# Nanobody recognition of the Grb14 SH2 domain

The target is the SH2 domain of mouse growth factor receptor-bound protein 14 (Grb14).

Target sequence: WFHHRISRDEAQRLIIRQGPVDGVFLVRDSQSNPRTFVLSMSHGQKIKHYQIIPVEDDGELFHTLDDGHTKFTDLIQLVEFYQLNRGVLPCKLKHYC

Starting nanobody, numbered sequentially along the chain: EVQLVESGGGVVQPGGSLRLSCAASGFTLSSFRMYWYRQAAGIERELIAYISTKGYTYYVDSVKGRFTISRDNSENTMYLQMNSLRAEDTGLYYCARPDSSSRYIVSWPGFMKHWGQGTLVTVSS

A model of the two together, with the target as the first chain:
Amino acid sequence: WFHHRISRDEAQRLIIRQGPVDGVFLVRDSQSNPRTFVLSMSHGQKIKHYQIIPVEDDGELFHTLDDGHTKFTDLIQLVEFYQLNRGVLPCKLKHYC
Amino acid sequence: EVQLVESGGGVVQPGGSLRLSCAASGFTLSSFRMYWYRQAAGIERELIAYISTKGYTYYVDSVKGRFTISRDNSENTMYLQMNSLRAEDTGLYYCARPDSSSRYIVSWPGFMKHWGQGTLVTVSS
């Protein structure tokens, strides 16, 4: 589900090509912000994009997409969490692209 | 049985101070990330602060610089020192413990397994 160096437009095309069923998703590098990532997902016939930003806590670097309410040590933990919990997302993550 | 008991709430004027306590039993307090939440009338519980197992502290912006979280492992008790209190700090204050200790952090109230009964703080002129 992780895609190196793809644009927002490329991410949208990949999701649409797979069939934009709710919860189809990928994670990609942010092209505009170093050390950030983007979760791109399908919901409600639209492709939505959520920034995953770095935050520091307890002397460690974490990833968050909800302003630090939920913080993960790596992107694998982030994806697994949102496959089980909707959180701030419009639906759970289902099928990776 | 896991229990959390908050104390130290009361009525105080704006600019005043209070120290809240959270006495823990049935578990070792320092083995868990421990949280303070507050609930004003008619709204959801909101995160105030937490302290990690290693003693790292986090505060939300609205209390940063005014509130200090600490713990005494020999007394199995967590504290919240509240200084420069404002009217918007009025509410019921809870300590909370998550279900388990993990490398990822979840601060949403719905992921807390154990809550105390709360202690009321009223800031009124």
């Amino acid at each position: 589900w992780f895609h190196h160096r793809i644009s927002r437009d490329e991410a949208q095309r990949l999701i649409i090509r797979q069939g934009p069923v709710d919860g189809v998703f990928l994670v990609r590098d942010s092209q505009s912000n170093p050390r950030t990532f983007v979760l791109s997902m399908s919901h409600g016939q639209k492709i939505k994009h959520y920034q995953i930003i770095p935050v520091e806590d307890d002397g460690e670097l974490f990833h968050t997409l909800d302003d630090g309410h939920t913080k993960f040590t790596d992107l694998i933990q982030l994806v697994e969490f949102y496959q089980l919990n909707r959180g701030v997302l419009p639906c759970k993550l289902k099928h990776y692209c | 049985e896991v229990q959390l008991v908050e104390s130290g709430g009361g009525v105080v004027q704006p600019g005043g101070s209070l120290r809240l306590s959270c006495a823990a039993s049935g578990f070792t307090l320092s083995s868990f990330r421990m949280y303070w939440y507050r609930q004003a009338a008619g709204i959801e519980r909101e995160l105030i602060a937490y302290i990690s197992t290693k003693g790292y502290t986090y505060y939300v912006d609205s209390v940063k610089g005014r509130f200090t979280i600490s713990r005494d492992n020999s007394e199995n008790t967590m504290y919240l020192q509240m200084n420069s209190l404002r009217a918007e700090d009025t509410g019921l204050y809870y300590c909370a413990r998550p279900d388990s200790s993990s490398r990822y952090i979840v601060s949403w109230p719905g992921f807390m397994k154990h809550w105390g009964q709360g202690t009321l703080v009223t800031v009124s002129s």

All structures and binding effects described here are predicted by computation, and none is measured.

## 1. Position 108

Were the binder to take on W to R at position 108, the predicted result would be weaker binding. In the starting design, this CDR3 tryptophan hydrogen-bonds to target D66 and T70 and lies against D66, H69 and V88. The arginine variant cannot be placed reliably on the target. Arginine can donate hydrogen bonds too, but its flexible chain is probably a poor substitute for a broad, rigid ring. The starting sequence remains the working design.

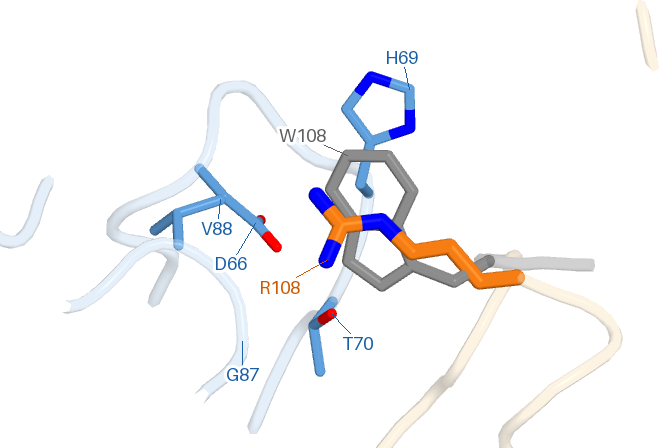
W to R at position 108, with the old side chain in gray, the new one in orange, and target D66, H69, T70 and V88 in blue. Each close-up shows one of several predicted models, with close polar atoms joined by dashes; the discussion ignores those that don't recur across predictions.

## 2. Positions 105, 107 and 111

The variant with I to F at position 105, S to L at position 107 and F to L at position 111 is predicted to bind worse and is dropped. In the working design's CDR3, I105 and S107 form backbone-to-backbone hydrogen bonds with target K71 and H69, respectively. I105 also rests against target F62 and K71, and F111 against target F81 and N85. The variant has no dependable modelled fit, and the loss cannot be assigned to any one mutation.

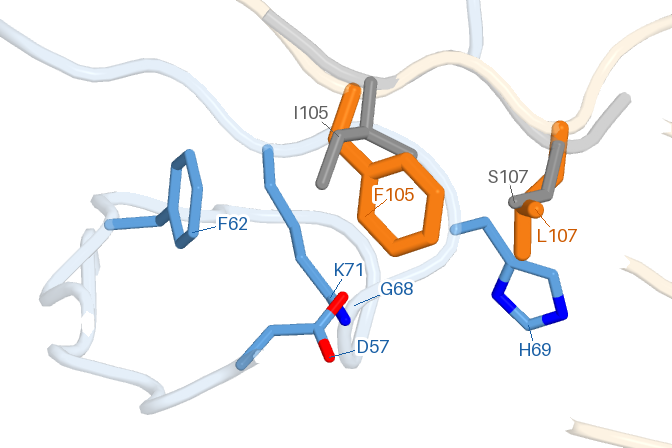
I to F at position 105 and S to L at position 107, beside target F62, H69 and K71.

## 3. Positions 56, 104 and 111

The expected effect of Y to M at position 56, Y to K at position 104 and F to R at position 111 is much weaker binding. The original rings all lie against the target: Y56 of CDR2 on D58, Y104 of CDR3 on F72 and F81, and F111 on F81 and N85. No clear binding arrangement emerges for the variant. Surrounding the hydrophobic target F81 with charges is plausibly costly, though the mutations are not tested separately.

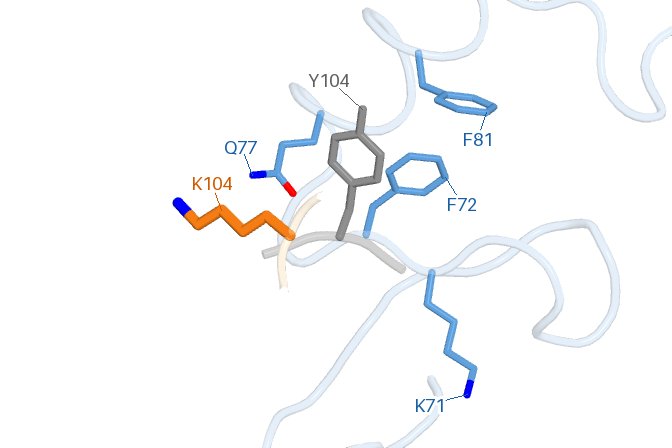
Y to K at position 104, overlaid on the working design's pose near target F72, Q77 and F81.

## 4. Position 50

Were the binder to take on Y to A at position 50, predicted binding would weaken. This CDR2 tyrosine hydrogen-bonds to target D57 and K71, and with alanine the binder's placement becomes uncertain. The mutation removes hydroxyl and ring together, so this variant alone cannot show which matters.

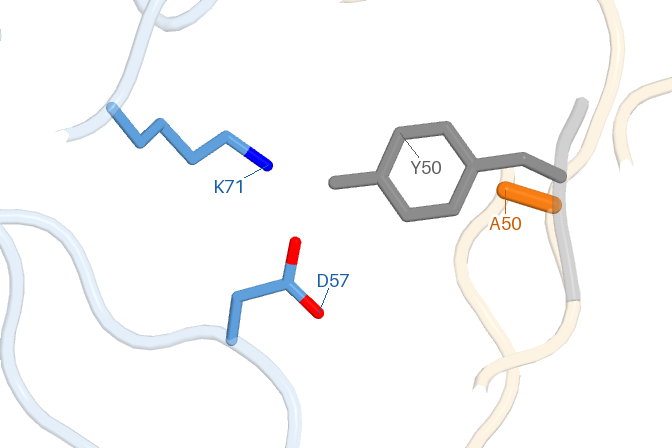
Y to A at position 50, with target D57 and K71.

## 5. Positions 50, 54 and 111

The variant combining Y to R at position 50, K to G at position 54 and F to I at position 111 is set aside, since its computed binding is worse. It gives up the tyrosine that reaches target D57 and K71 and the ring that meets target F81 and N85, while binder K54 has no lasting contact to lose. The missing aromatics are a reasonable suspicion, but the modelled complex is too uncertain to confirm it.

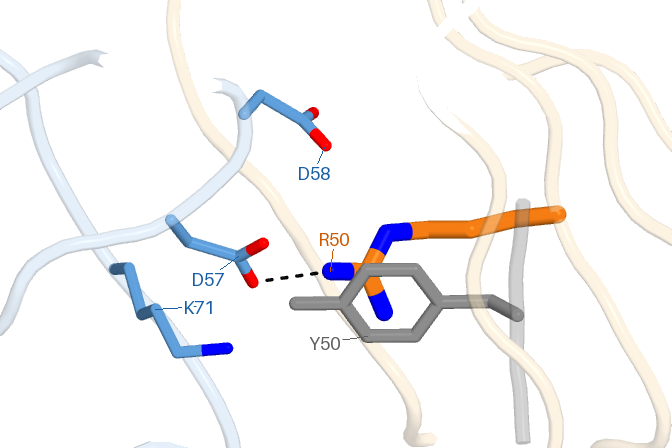
Y to R at position 50, near target D57, D58 and K71.

## 6. Position 107

The predicted effect of S to N at position 107 is that binding gets weaker. Binder S107 sits against target H69, and their backbones share a hydrogen bond. The asparagine variant yields no trustworthy placement. Where main chains approach this closely, a larger side chain may be hard to accommodate even when it is polar.

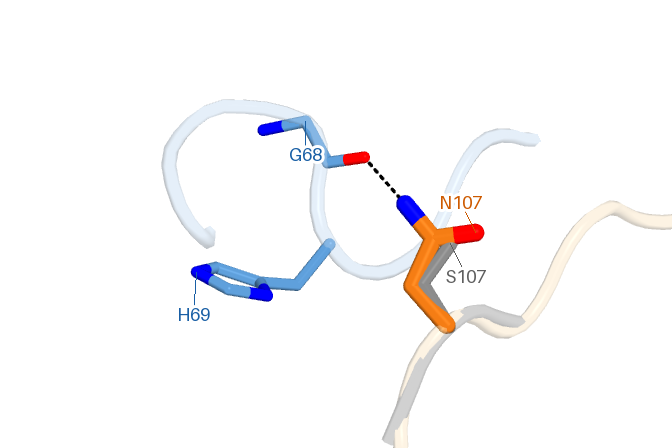
S to N at position 107, beside target G68 and H69.

## 7. Position 33

Were the binder to take on R to K at position 33, the expected result would be reduced binding. R33, in CDR1, has no persistent target contact in the working design, and the variant's position is unresolved, so these contacts do not explain the loss. Since lysine keeps the charge, arginine's reach or its flat guanidinium group may be what counts.

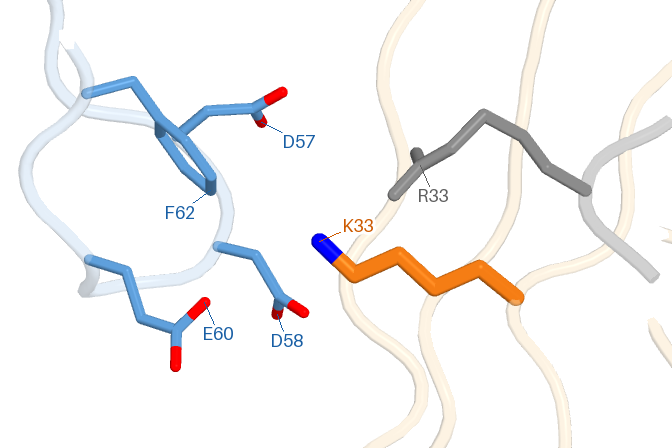
R to K at position 33, with target D57, D58, E60 and F62.

## 8. Position 107

The variant with S to I at position 107 is dropped, as it is modelled to bind worse. A bulky hydrocarbon replaces the small serine next to target H69, and no reliable complex is obtained. Polar asparagine and nonpolar isoleucine both fare poorly here, which suggests that size is the shared problem.

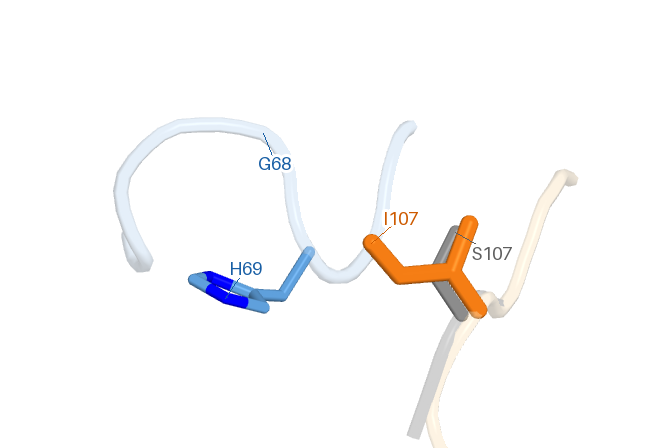
S to I at position 107, beside target G68 and H69.

## 9. Positions 105, 108 and 111

The computed effect of I to Y at position 105, W to G at position 108 and F to A at position 111 is weaker binding. The variant enlarges the side chain against target F62 and K71, and strips away the rings that cover target D66, H69 and V88 and target F81 and N85. Its own contacts cannot be read with confidence. Lost packing is a likely contributor, although each mutation's share is unknown.

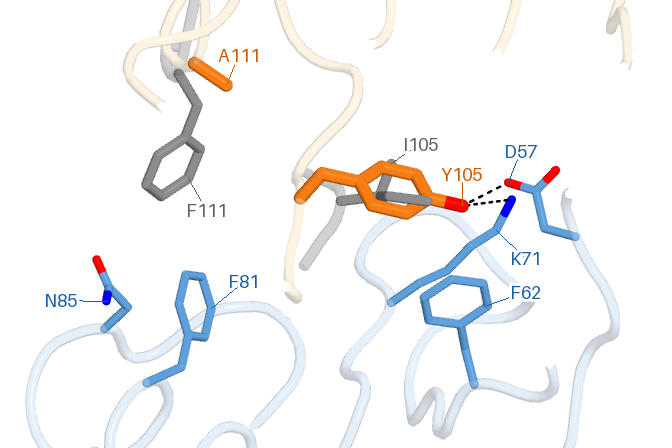
I to Y at position 105 and F to A at position 111, with target F62, K71, F81 and N85.

## 10. Position 54

Were the binder to take on K to R at position 54, the predicted result would be an improvement in binding. The CDR2 lysine holds no steady contact, whereas arginine forms a salt bridge with target D58 and a hydrogen bond to its backbone. The charge is unchanged, so the gain probably comes from geometry: arginine reaches farther and donates hydrogen bonds in several directions. This variant becomes the working design.

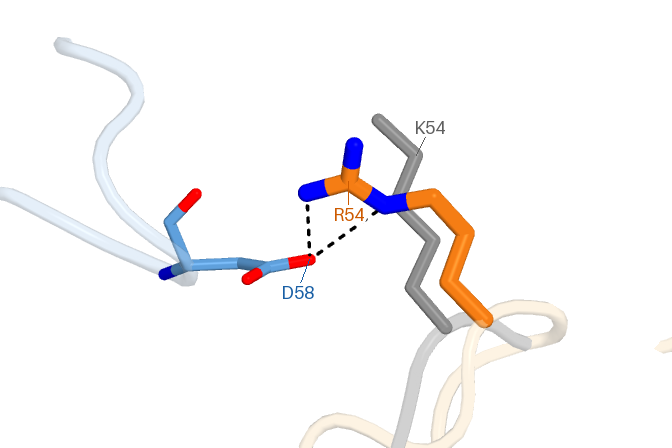
K to R at position 54, with target D58.

## 11. Position 53

The variant with T to P at position 53 shows no appreciable gain or loss in predicted binding. Neither residue engages the target consistently, and CDR2 appears to tolerate proline's restricted backbone here. The working design keeps threonine at this step.

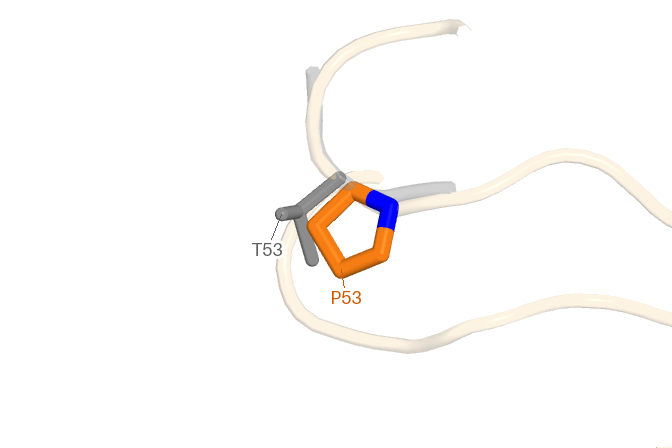
T to P at position 53, with no target residue near enough to be drawn.

## 12. Position 106

The expected effect of V to N at position 106 is that binding gets stronger. In the working design, this CDR3 valine only grazes target H69, T70 and F81. Asparagine settles against T70, binder Y104 also comes to rest on that residue, and binder R103 gains a backbone hydrogen bond to target Q77. A polar side chain may suit this polar target loop better and help the neighboring residues seat. The mutation joins R54 in the working design.

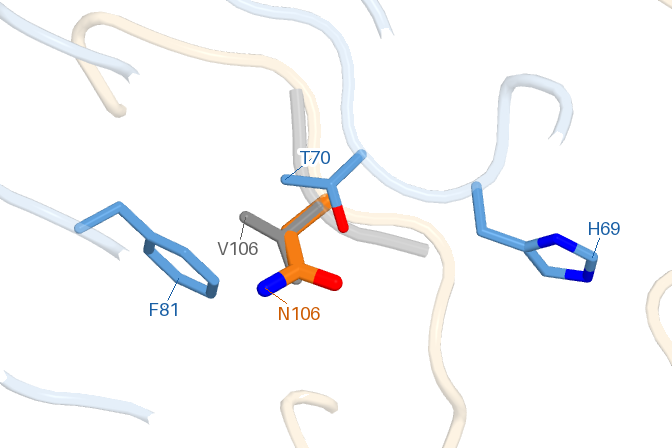
V to N at position 106, with target H69, T70 and F81.

## 13. Positions 50, 53 and 106

Were the binder to take on Y to F at position 50, T to P at position 53 and N to T at position 106, modelled binding would improve. All three are carried forward. T106 keeps the packing against target T70 and adds hydrogen bonds to T70 and the backbone of H69. F50 loses tyrosine's hydrogen bonds to target D57 and K71 and merely brushes those residues, while P53 has no stable contact.

Elsewhere, binder S52 gains a hydrogen bond to target D58, and R54 regains its bond to that residue's backbone. Binder R103 loses its backbone bond to target Q77, and I105 its packing against target D57. The bonds from T106 are an attractive explanation, but no variant isolates that mutation. Set beside the alanine result, F50 suggests that the ring matters more than the hydroxyl.

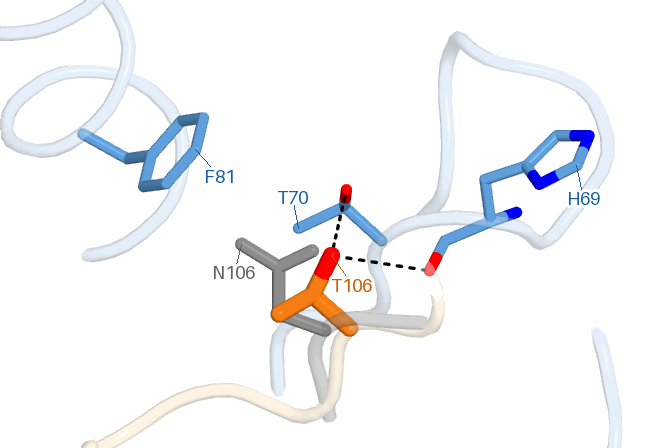
N to T at position 106, with target H69, T70 and F81.

## 14. Position 103

The variant with R to E at position 103 is predicted to bind far worse and is discarded. This CDR3 arginine leans on target Q77, and with glutamate no convincing complex is found. That modest contact hardly accounts for so large a loss. One possibility is that the reversed charge is repelled by acidic target residues such as nearby D74.

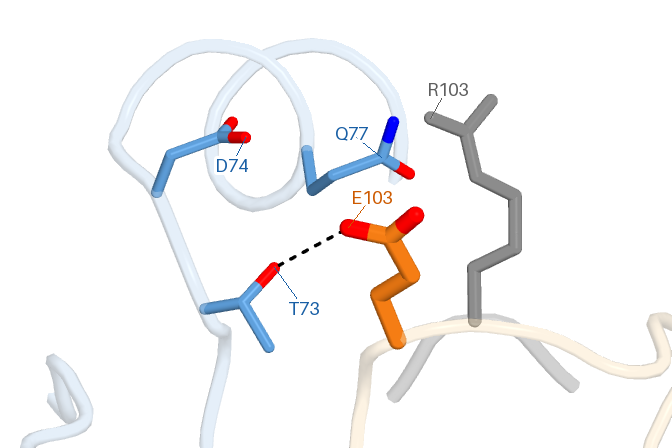
R to E at position 103, near target T73, D74 and Q77.

## 15. Position 107

The computed effect of S to T at position 107 is that binding stays about the same. Threonine preserves both the backbone pairing and the further hydrogen bond that serine now makes with target H69. A small hydroxyl-bearing residue seems to fit where asparagine and isoleucine do not. Serine stays in the working design.

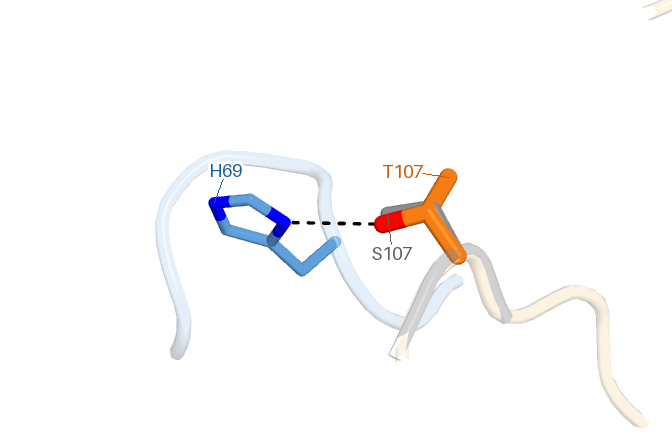
S to T at position 107, beside target H69.

## 16. Position 52

Were the binder to take on S to T at position 52, essentially no change in binding would be expected. Either hydroxyl at this CDR2 position hydrogen-bonds to target D58. Threonine adds packing against D58, but binder Y56 loses its packing against target D57, and these changes may offset each other. Serine is retained.

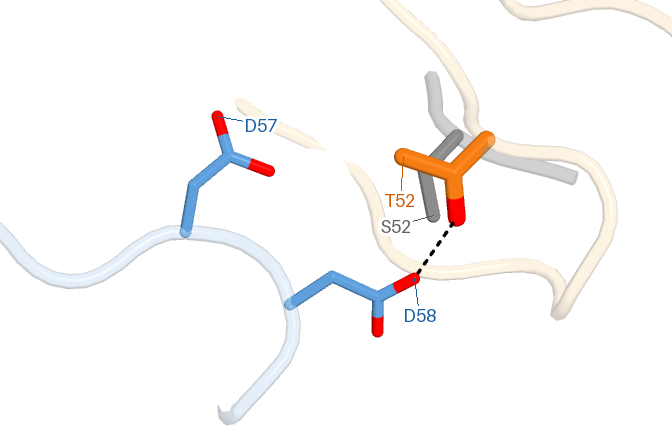
S to T at position 52, with target D57 and D58.

## 17. Position 56

The variant with Y to H at position 56 is not kept, because its predicted binding is worse. Tyrosine lies across target D57 and D58. The smaller histidine stays against D58 and hydrogen-bonds to it, but no longer covers D57, and binder R54 loses its salt bridge with D58. The new hydrogen bond apparently does not repay what is given up around it.

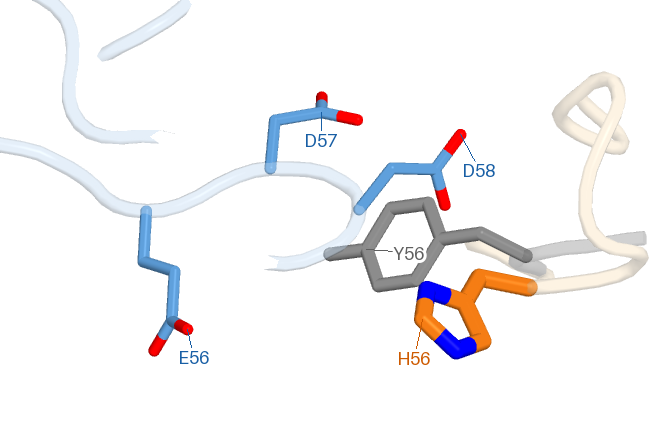
Y to H at position 56, with target E56, D57 and D58.

## 18. Position 108

The modelled effect of W to Y at position 108 is that binding gets weaker, so tryptophan stays. Tyrosine retains the hydrogen bond to target D66 and the packing against H69, but loses the bond to T70. Together with the arginine variant, this suggests that the site depends on the particular shape and bonding geometry of tryptophan.

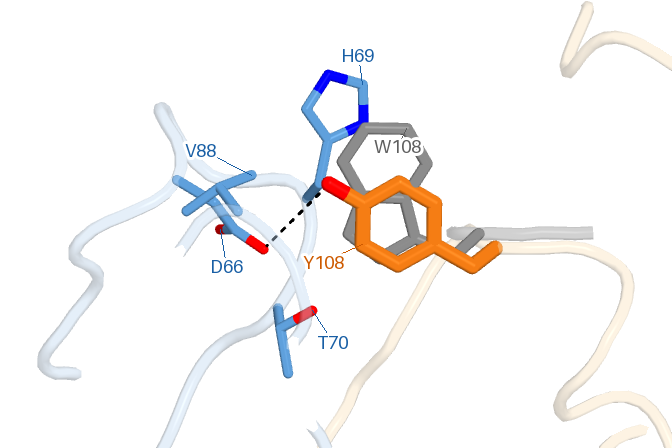
W to Y at position 108, with target D66, H69, T70 and V88.

## 19. Positions 102, 106 and 107

Were the binder to take on S to G at position 102, T to V at position 106 and S to L at position 107, the predicted result would be a large loss of binding. In the working design's CDR3, S102 has no regular target partner, T106 hydrogen-bonds to target H69 and T70, and S107 to H69. The variant cannot be positioned with any certainty and is dropped. Valine lacks threonine's hydroxyl, leucine may crowd the paired backbones, and glycine may loosen the loop, but these effects cannot be separated.

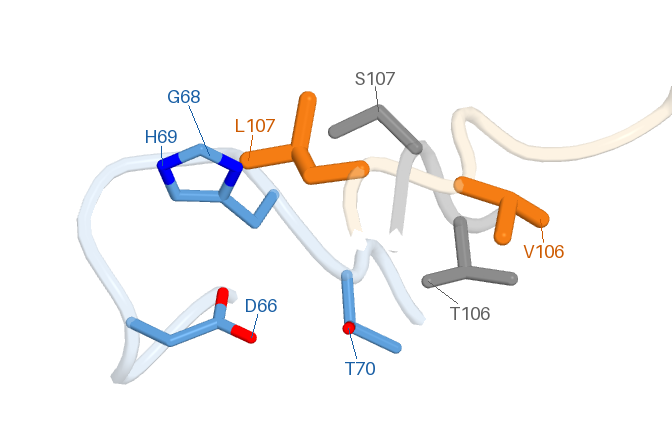
S to L at position 107 and T to V at position 106, overlaid on the working design's pose near target D66, G68, H69 and T70.

## The resulting design and what the target favors

The best design overall is variant 13. It differs from the start by Y to F at position 50, T to P at position 53, K to R at position 54 and V to T at position 106. Its predicted binding is far better than the start's, and its interface is modelled with moderate confidence.

Final sequence: EVQLVESGGGVVQPGGSLRLSCAASGFTLSSFRMYWYRQAAGIERELIAFISPRGYTYYVDSVKGRFTISRDNSENTMYLQMNSLRAEDTGLYYCARPDSSSRYITSWPGFMKHWGQGTLVTVSS

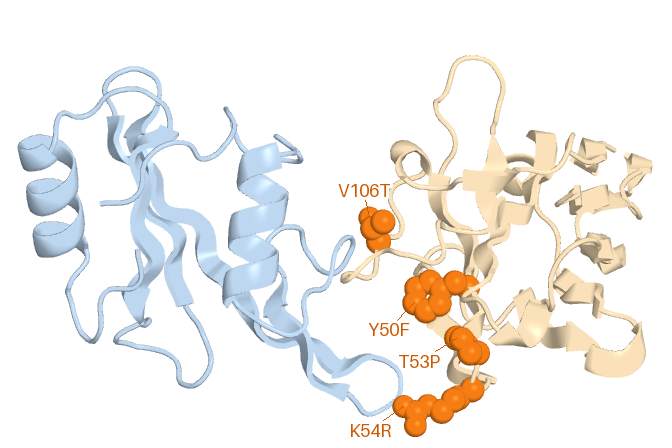
The whole final complex, with the target in pale blue, the binder in pale orange and the side chains that differ from the start as orange spheres.

The predictions favor a CDR3 that pairs its backbone with target H69 and K71 through binder positions 107 and 105, with I105 resting on target F62. Position 106 does best with a polar residue against target T70, position 107 with a small serine or threonine, and position 108 with tryptophan. Aromatic Y104 and F111 cover the patch around target F81, although the evidence for them, as for I105, comes only from contacts and combined mutations.

At the acidic target residues D57 and D58, the predictions favor arginine at binder position 54, a small hydroxyl-bearing residue at 52, tyrosine at 56 and an aromatic ring at 50. Position 53 accepts threonine or proline. Arginine is also preferred at position 33, where in the final model it forms a salt bridge with target D57 despite lying near the like charge of target K71.

The changes to avoid, on these predictions, are glutamate in place of R103, lysine at position 33 or 54, larger side chains at position 107, and small or charged replacements for the binder's interface aromatics.